A nanobody against tropinone reductase

On the surface of tropinone reductase, a tryptophan sits in a helix rich in acidic residues, with a histidine one turn away and a β-strand alongside. This is the site for our binder, a nanobody.

Here is the target: MTQQRWRLDGQTALITGASAGIGLAIAHELAGLGADLMIVGRDLDMLESARDELLDVYPQHQVHALAADVSDDEDRRQILDWVEDHADGLHILVNNAGGNITKPATEYSEDEWRGIFETNLFSAFELSRYAHPLLARHASSAIVNVGSVSGLTHVRSGVVYGMTKAAMHQMTRNLAVEWAEDGIRVNAVAPWYIRTRRTSGPLSDTDYYEEVIGRTPMRRIGEPEEVASAVGFLCLPASSYVTGECIAVDGGFLRYGF

And here is the starting design: QVQLQESGGGSVQAGGSLRLSCVASGSVDKIRWMDWYRQAPGKQRELVAGIGRYGAKAYGDFVKGRFTISRDNAKNTVYLQMDSLKPEDTAVYYCAAITRDSGGKKIIYWGHGTQVTVSS

Predicted starting complex, target first:
């Protein structure tokens, strides 16, 4: 009874942006808790490598991979068609795919800033809408949106990224209330700086690194598995009364004022 | 109704290549996925690759980058390019079309299969 509340046995999770970084760590976390996986990423070679890694560790689980671009409306529809047609149900959706271009507000081209919205926000909203009939078939199911501290306060990631993450946090609250009677919980995580390939370049700048950890009470960069643990909790039966919430995974960053 | 015809099977030595084709006819506008499955003697049928109506692609775990699925919409034909073939790839390969009826029930149409034999 208590031990089963901390397991995902018999559940299937769809994870976007799952080929590397935080998304791959989430895939490892959910599979380790007992879930079968449907993973999505744009880069086929990276996605196949991620699936092979997962199957090496979890050979008794199903790990299905689909190469698709969440910023493309037709691909978003095909992701859910694929899940419906090839999986034994859908219990968990993790909206983790994201991207950014950092520029001053006046320097974005229209294609650049619209593309960030398509990848970060519209994909999460449309996939959640398309997934709703599949998620609602179960007594309980979960959506976790991977947001950012950028959606909660200013950081140097640029205004468009911040707007998409702020909207994602508000979408989390709205859908949590609207879909509660359908048995669907909707929550978010808000990471600060996490060690990934995308952050390795900026973090190699010693001065910038010192600024980042200087603003971080724990005085270190977070690891992908530390975000994944919070996502895993929000997917578990153990969190069955948690909906509409956001867990900051930030080493105290958001709580450190002057 | 959907009819499927596979072709391109045959015998090849390990390390070789084959290209399978599957032509779909009938109610092709209702097809959500065109898949390739394979079945070796005494084994369960398993997904090799699939392609959606808008081009999204899925691959089975044993493929490991060796196979590529593609489609020619003008010919209603799906291709499976198989490279770096191994003896364990020996199987009958089946084309499948996944559709749904008006009530949402999944209906799978199967081709007759084409034999692929990979010798050491």
């Amino acid at each position: 009874m208590t031990q089963q509340r901390w397991r995902l046995d018999g559940q299937t999770a769809l994870i976007t942006g799952a080929s590397a970084g935080i998304g791959l760590a989430i895939a490892h976390e959910l599979a380790g808790l007992g879930a079968d996986l449907m993973i999505v990423g744009r880069d086929l070679d990276m996605l196949e490598s991620a699936r092979d890694e997962l199957l090496d560790v979890y050979p008794q689980h199903q790990v299905h991979a689909l190469a698709a671009d969440v910023s493309d409306d037709e691909d978003r529809r095909q992701i859910l068609d694929w899940v419906e047609d090839h999986a034994d149900g859908l219990h968990i959706l993790v909206n983790n795919a994201g991207g950014n271009i950092t520029k001053p507000a006046t320097e974005y081209s229209e294609d650049e800033w619209r593309g960030i919205f398509e990848t970060n926000l519209f994909s999460a909203f449309e996939l959640s809408r398309y997934a709703h009939p599949l998620l609602a078939r179960h007594a309980s199911s979960a959506i976790v949106n991977v947001g950012s501290v950028s959606g909660l306060t200013h950081v140097r990631s640029g205004v468009v990224y911040g707007m998409t993450k702020a909207a994602m946090h508000q979408m989390t609250r709205n859908l949590a209330v609207e879909w509660a009677e359908d048995g669907i919980r909707v929550n978010a995580v808000a990471p600060w700086y996490i060690r990934t390939r995308r952050t390795s370049g900026p973090l190699s700048d010693t001065d910038y690194y010192e600024e980042v950890i200087g603003r971080t009470p724990m005085r270190r960069i977070g690891e992908p598995e530390e975000v994944a643990s919070a996502v895993g909790f929000l997917c578990l039966p153990a969190s069955s009364y948690v909906t509409g919430e956001c867990i900051a995974v930030d080493g105290g960053f958001l709580r450190y004022g002057f | 109704q959907v009819q499927l015809q596979e072709s391109g099977g045959g015998s090849v030595q390990a390390g070789g290549s084959l290209r399978l084709s599957c032509v779909a006819s009938g109610s092709v506008d209702k097809i959500r996925w065109m898949d390739w499955y394979r079945q070796a003697p005494g084994k369960q049928r398993e997904l090799v690759a699939g392609i959606g109506r808008y081009g999204a692609k899925a691959y089975g775990d044993f493929v490991k980058g060796r196979f590529t699925i593609s489609r020619d919409n003008a010919k209603n034909t799906v291709y499976l390019q198989m490279d770096s073939l191994k003896p364990e790839d020996t199987a009958v390969y089946y084309c499948a079309a996944i559709t749904r009826d008006s009530g949402g029930k999944k209906i799978i149409y199967w081709g007759h299969g084409t034999q692929v034999t990979v010798s050491s």

The structures are models, and whether a mutation helps, harms or spares binding is computed, not measured. Residues are numbered sequentially along each chain, with no antibody numbering scheme.

Our tryptophan is the target's W82. At the start, the binder's W33 in CDR1 rests against it, while CDR2 runs along the target's strand at L66 and A67. The binder's R32, R100 and K106 face the acidic stretch of the helix. We compare each variant with the baseline, meaning the best design so far.

1. In silico, R32Y with K106N should sharply lower affinity for the target. In the baseline, R32 forms salt bridges with the target's D81, E84 and D85, and K106 in CDR3 hydrogen-bonds to the backbone of D85. The variant cannot be placed reliably, so its contacts are unknown. Removing positive charge opposite an acidic helix is a plausible cause, though we cannot divide the blame. We keep the starting design.

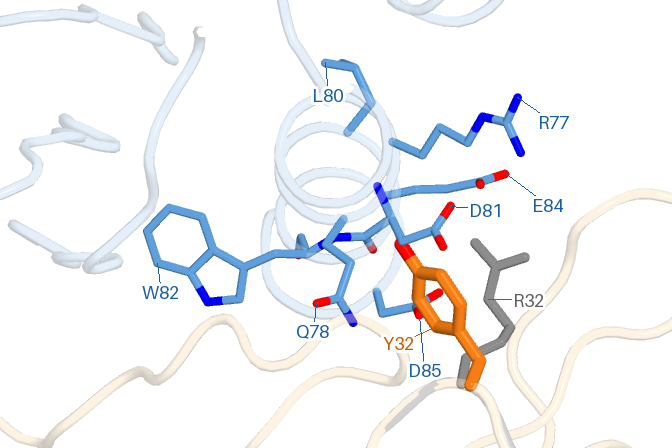
R32Y near the target's D81, E84 and D85, with the variant laid onto the earlier design's pose, the old side chain gray, the new one orange and target residues blue. Throughout, dashed lines are the polar contacts of just the one model drawn; the discussion ignores those that don't recur across predictions.

2. Adding A58L and Y59L to the binder should make binding tighter. Both lie in CDR2. Alanine 58 touches only the target's W82, whereas leucine also reaches H86. At 59, leucine keeps the target's L44, adds E48 and A65, and trades a backbone hydrogen bond to R51 for one with A65. The binder's D61 loses touch with the target's L55. Broader nonpolar contact may explain the gain, but either mutation could be responsible. Both enter the baseline.

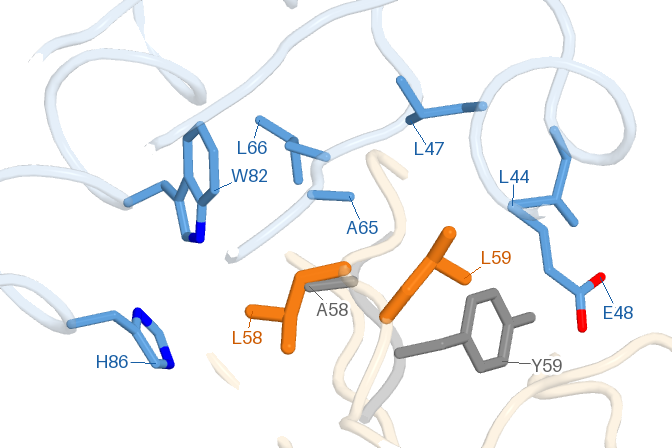
A58L and Y59L with the target's L44, E48, A65, W82 and H86.

3. In this binder, L58F is predicted to boost binding. Phenylalanine keeps leucine's contacts with the target's W82 and H86 and adds L66. In the framework, the binder's D61 regains the target's L55 but loses a salt bridge to R51. This mutation comes alone, so it earns the credit, probably because a broad, flat ring fills this largely nonpolar patch more fully. We carry F58 forward.

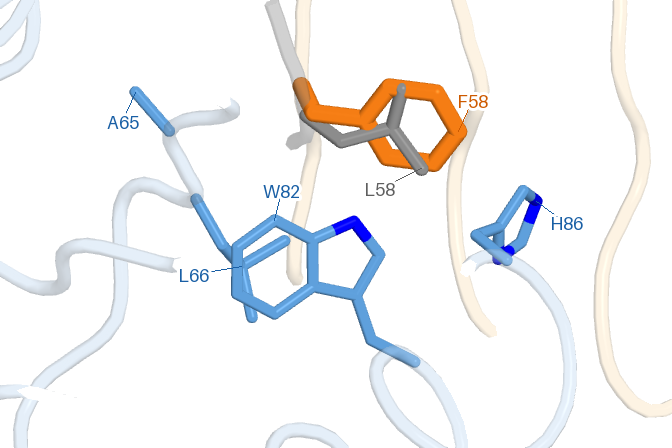
L58F beside the target's L66, W82 and H86.

4. By computation, W33Y with F58K should greatly lower affinity. The binder's W33 spans the target's L66, Q78, W82, D85 and H86, sharing much of that surface with F58. The model finds no dependable placement for the variant. Shrinking one ring and replacing the other with a charged chain presumably breaks up the nonpolar cluster. Neither mutation is kept.

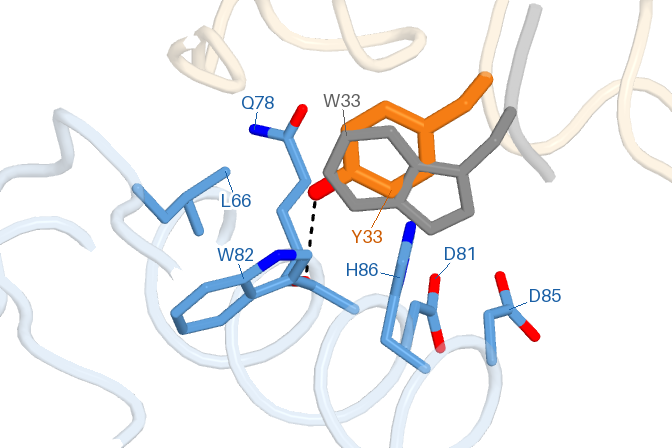
W33Y among the target's L66, Q78, W82, D85 and H86.

5. Adding K57Y and L59Y should make binding much tighter. Lysine 57 in CDR2 offers only a main-chain hydrogen bond with the target's A67. Tyrosine preserves that bond and lays its ring against L44 and A67. Position 59 returns to its original tyrosine, giving up the target's E48 but keeping L44 and a backbone bond to R51, which leucine also makes in the current baseline. The new packing at 57 looks like the explanation, although the pair is not separated. This variant becomes the baseline.

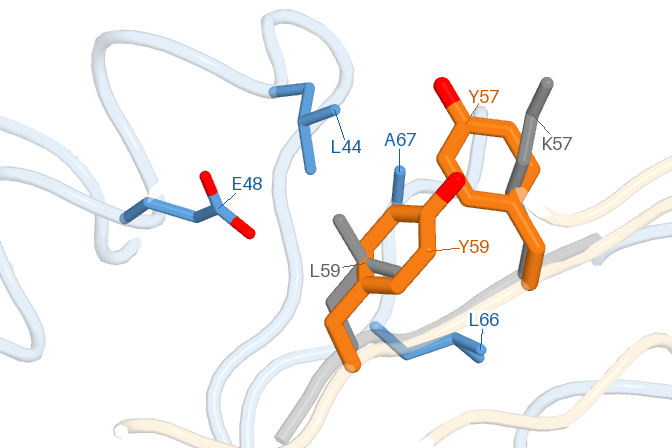
K57Y and L59Y with the target's L44, E48, L66 and A67.

6. In this binder, W33F with K106S is expected to reduce binding severely. In the baseline, W33 also hydrogen-bonds to the target's D85, which a phenylalanine ring cannot do. F33 keeps the target's W82 and H86 and picks up D81, but leaves L66 and D85. The short serine at 106 makes no lasting contact, and the binder's D61 slips off the target's R51. Both mutations cost a bond to D85, so either may matter. The baseline stands.

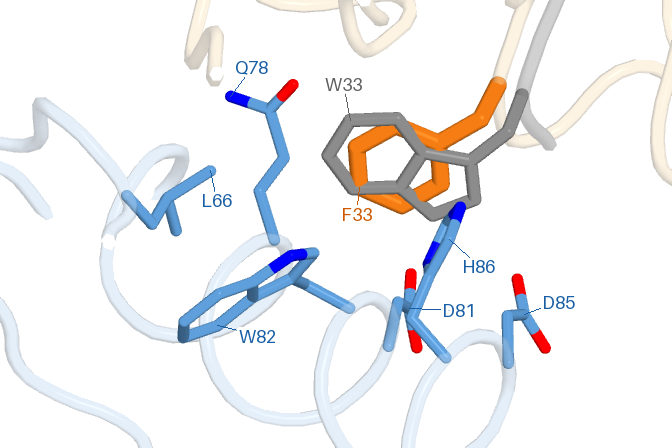
W33F near the target's L66, D81, W82, D85 and H86.

7. In silico, D35R with G55K should lower affinity substantially. Arginine 35 in CDR1 still hydrogen-bonds to the target's H86, as aspartate does, and now leans on it too. At 55 in CDR2, the backbone bond moves from the target's Q78 to D75. The binder's A56 also loses its bond to Q78, while its D61 and I98 lose the target's L55 and D85, respectively. Positive charge might seem suited to this acidic site, but these long chains appear to disturb the fit. We drop both.

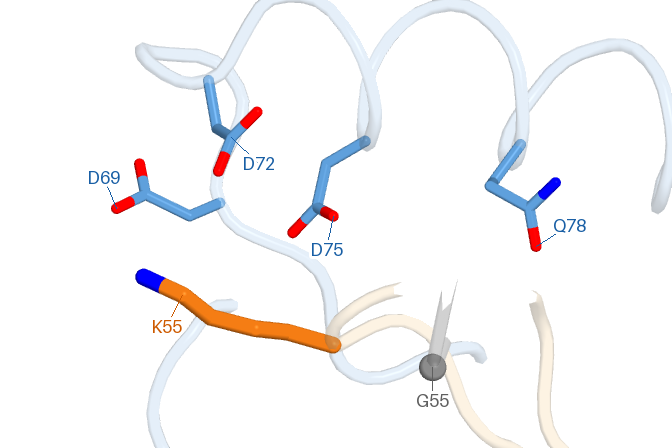
G55K beside the target's D69, D72, D75 and Q78.

8. Adding Y57K and I108V should make binding much weaker. Lysine 57 retains the main-chain bond with the target's A67, but the ring's packing against L44 and A67 disappears. Position 108 in CDR3 has no stable contact before or after. Elsewhere, the binder's W33 gains the target's D81, and its D61 loses R51. The lost ring is the likelier cause, though an indirect effect of I108V remains possible. The baseline is unchanged.

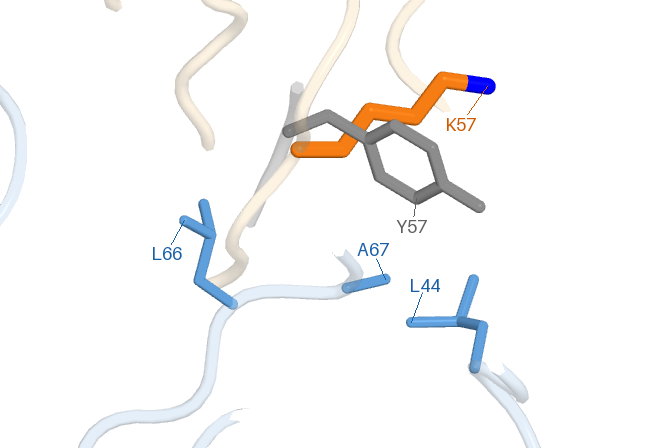
Y57K with the target's L44, L66 and A67.

9. In this binder, A56M reduces predicted binding. Alanine 56 in CDR2 nestles against the target's L66 and Q78, and methionine reaches further, to A68 and D75. Yet the backbone bonds from binder residues 54, 55 and 56 to Q78 all vanish, as does Y54's contact with the target's E74. The larger side chain seems to lever the loop out of position, so touching more residues need not help. Alanine stays.

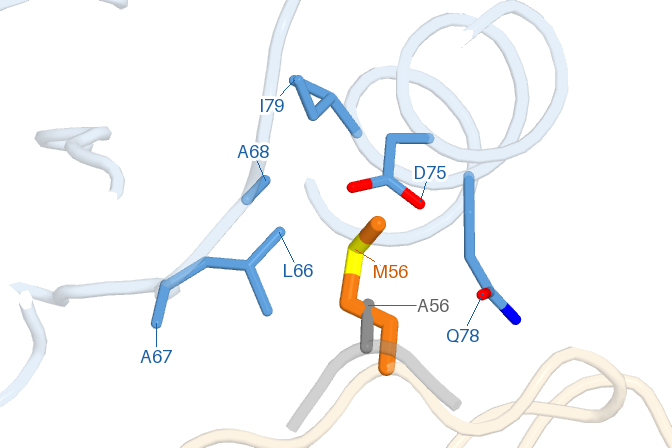
A56M among the target's L66, A68, D75 and Q78.

10. In the model, F58Y should lower affinity for the target. The ring still meets the target's L66, W82 and H86, and tyrosine adds a hydrogen bond to H86. The binder's W33 gains the target's D81, while its D61 loses R51. These contacts do not clearly explain the result. Perhaps burying a hydroxyl costs more than the new bond repays. We retain phenylalanine.

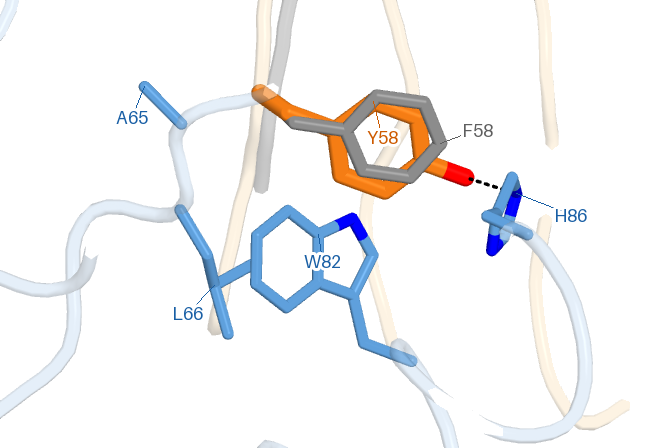
F58Y beside the target's A65, L66, W82 and H86.

11. Adding D35Y and G52Y should make binding far weaker. In the baseline, D35 hydrogen-bonds to the target's H86, and G52 in CDR2 only grazes Q78. The variant has no trustworthy bound structure, so we can only suspect that there is too little room for these rings. Neither goes forward.

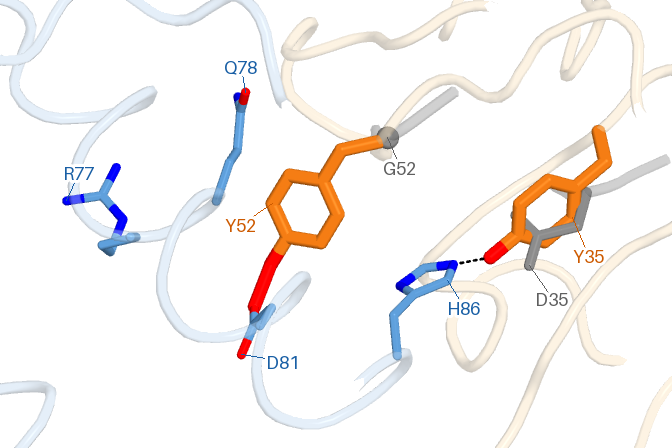
D35Y and G52Y with the target's R77, Q78, D81 and H86.

12. In this binder, Y54H with I98K is predicted to cut binding sharply. Histidine 54 in CDR2 still touches the target's E74 and Q78, but exchanges a backbone bond to Q78 for a hydrogen bond to E74. In CDR3, isoleucine 98 lies against the target's D85 and H86, whereas lysine bonds to H86 and leaves D85. The binder's W33 loses its bond to D85, K106 shifts from that residue's backbone to E84's, and D61 leaves the target's R51. The new polar contacts apparently fail to repay these losses, and the baseline holds.

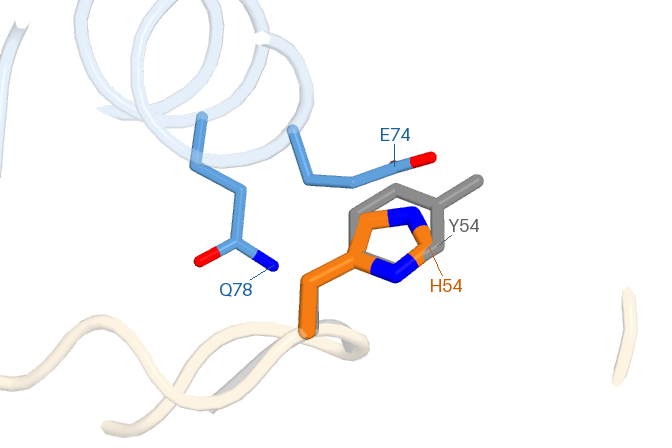
Y54H next to the target's E74 and Q78.

13. In silico, R32H with F58G should lower affinity by a wide margin. Histidine is mostly uncharged, a poor substitute in R32's salt bridges to the target's D81, E84 and D85. Glycine has no side chain to cover the target's L66, W82 and H86. Either loss could matter, but the variant's position is too uncertain to read new contacts. Both are set aside.

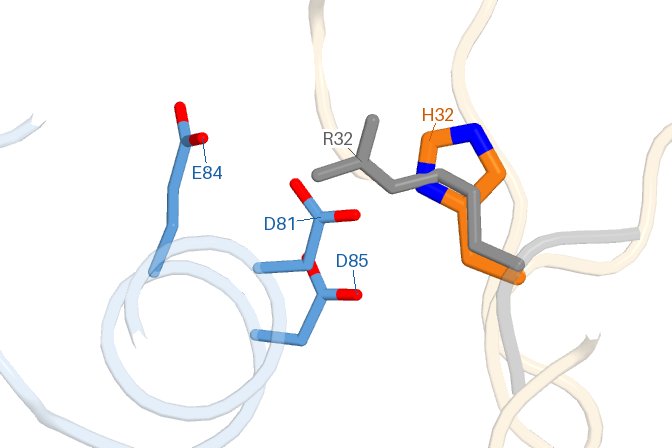
R32H facing the target's D81, E84 and D85.

14. Adding Y57N and Y59L should make binding weaker. Asparagine 57 merely brushes the target's L66 and A67, without tyrosine's packing or main-chain bond. Leucine 59 keeps the backbone bond to the target's R51, but neither position now covers L44, and the binder's D61 loses R51 and L55. Y59L is also part of the favorable second variant, so suspicion falls more on Y57N, without proof. We keep both tyrosines.

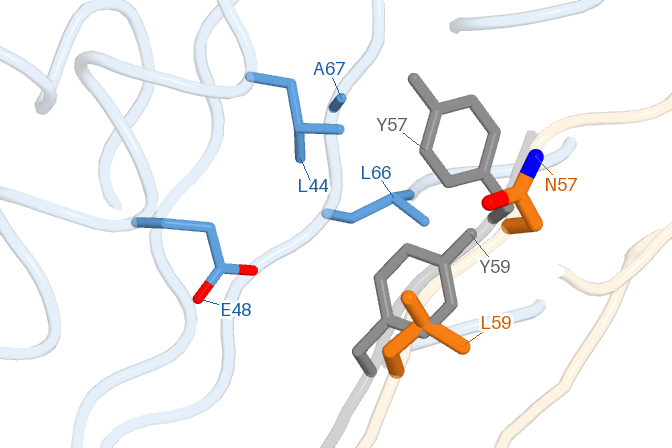
Y57N and Y59L with the target's L44, E48, L66 and A67.

The best design overall is therefore variant 5. It differs from the start by K57Y and A58F, has a confidently modelled interface, and is predicted to bind far better.

Here is its sequence: QVQLQESGGGSVQAGGSLRLSCVASGSVDKIRWMDWYRQAPGKQRELVAGIGRYGAYFYGDFVKGRFTISRDNAKNTVYLQMDSLKPEDTAVYYCAAITRDSGGKKIIYWGHGTQVTVSS

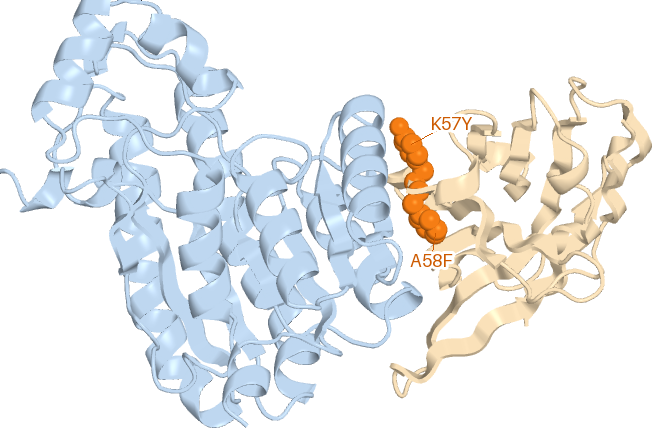
The whole final complex, with the target pale blue, the binder pale orange and the changed side chains, Y57 and F58, as orange spheres.

So what does this target want from a binder? The predictions favor aromatic rings over its nonpolar patches. Phenylalanine at 58 is preferred to both leucine and tyrosine, and it joins the binder's W33 around the target's L66, W82 and H86. Tyrosine at 57, accompanied by Y59, covers the target's L44 while its backbone pairs with A67. A small residue at 56 appears to let the loop's backbone reach the target's Q78.

Along the acidic helix, the predictions favor keeping the binder's positive R32 and K106, with D35 and I98 against the target's H86, though this evidence comes from paired mutations. The binder's R100 also forms salt bridges there, but is untested. The predictions argue against shrinking the rings or swapping them for polar chains, against bulk at 35, 52, 55 or 56, and against adding positive charge simply because the site is acidic.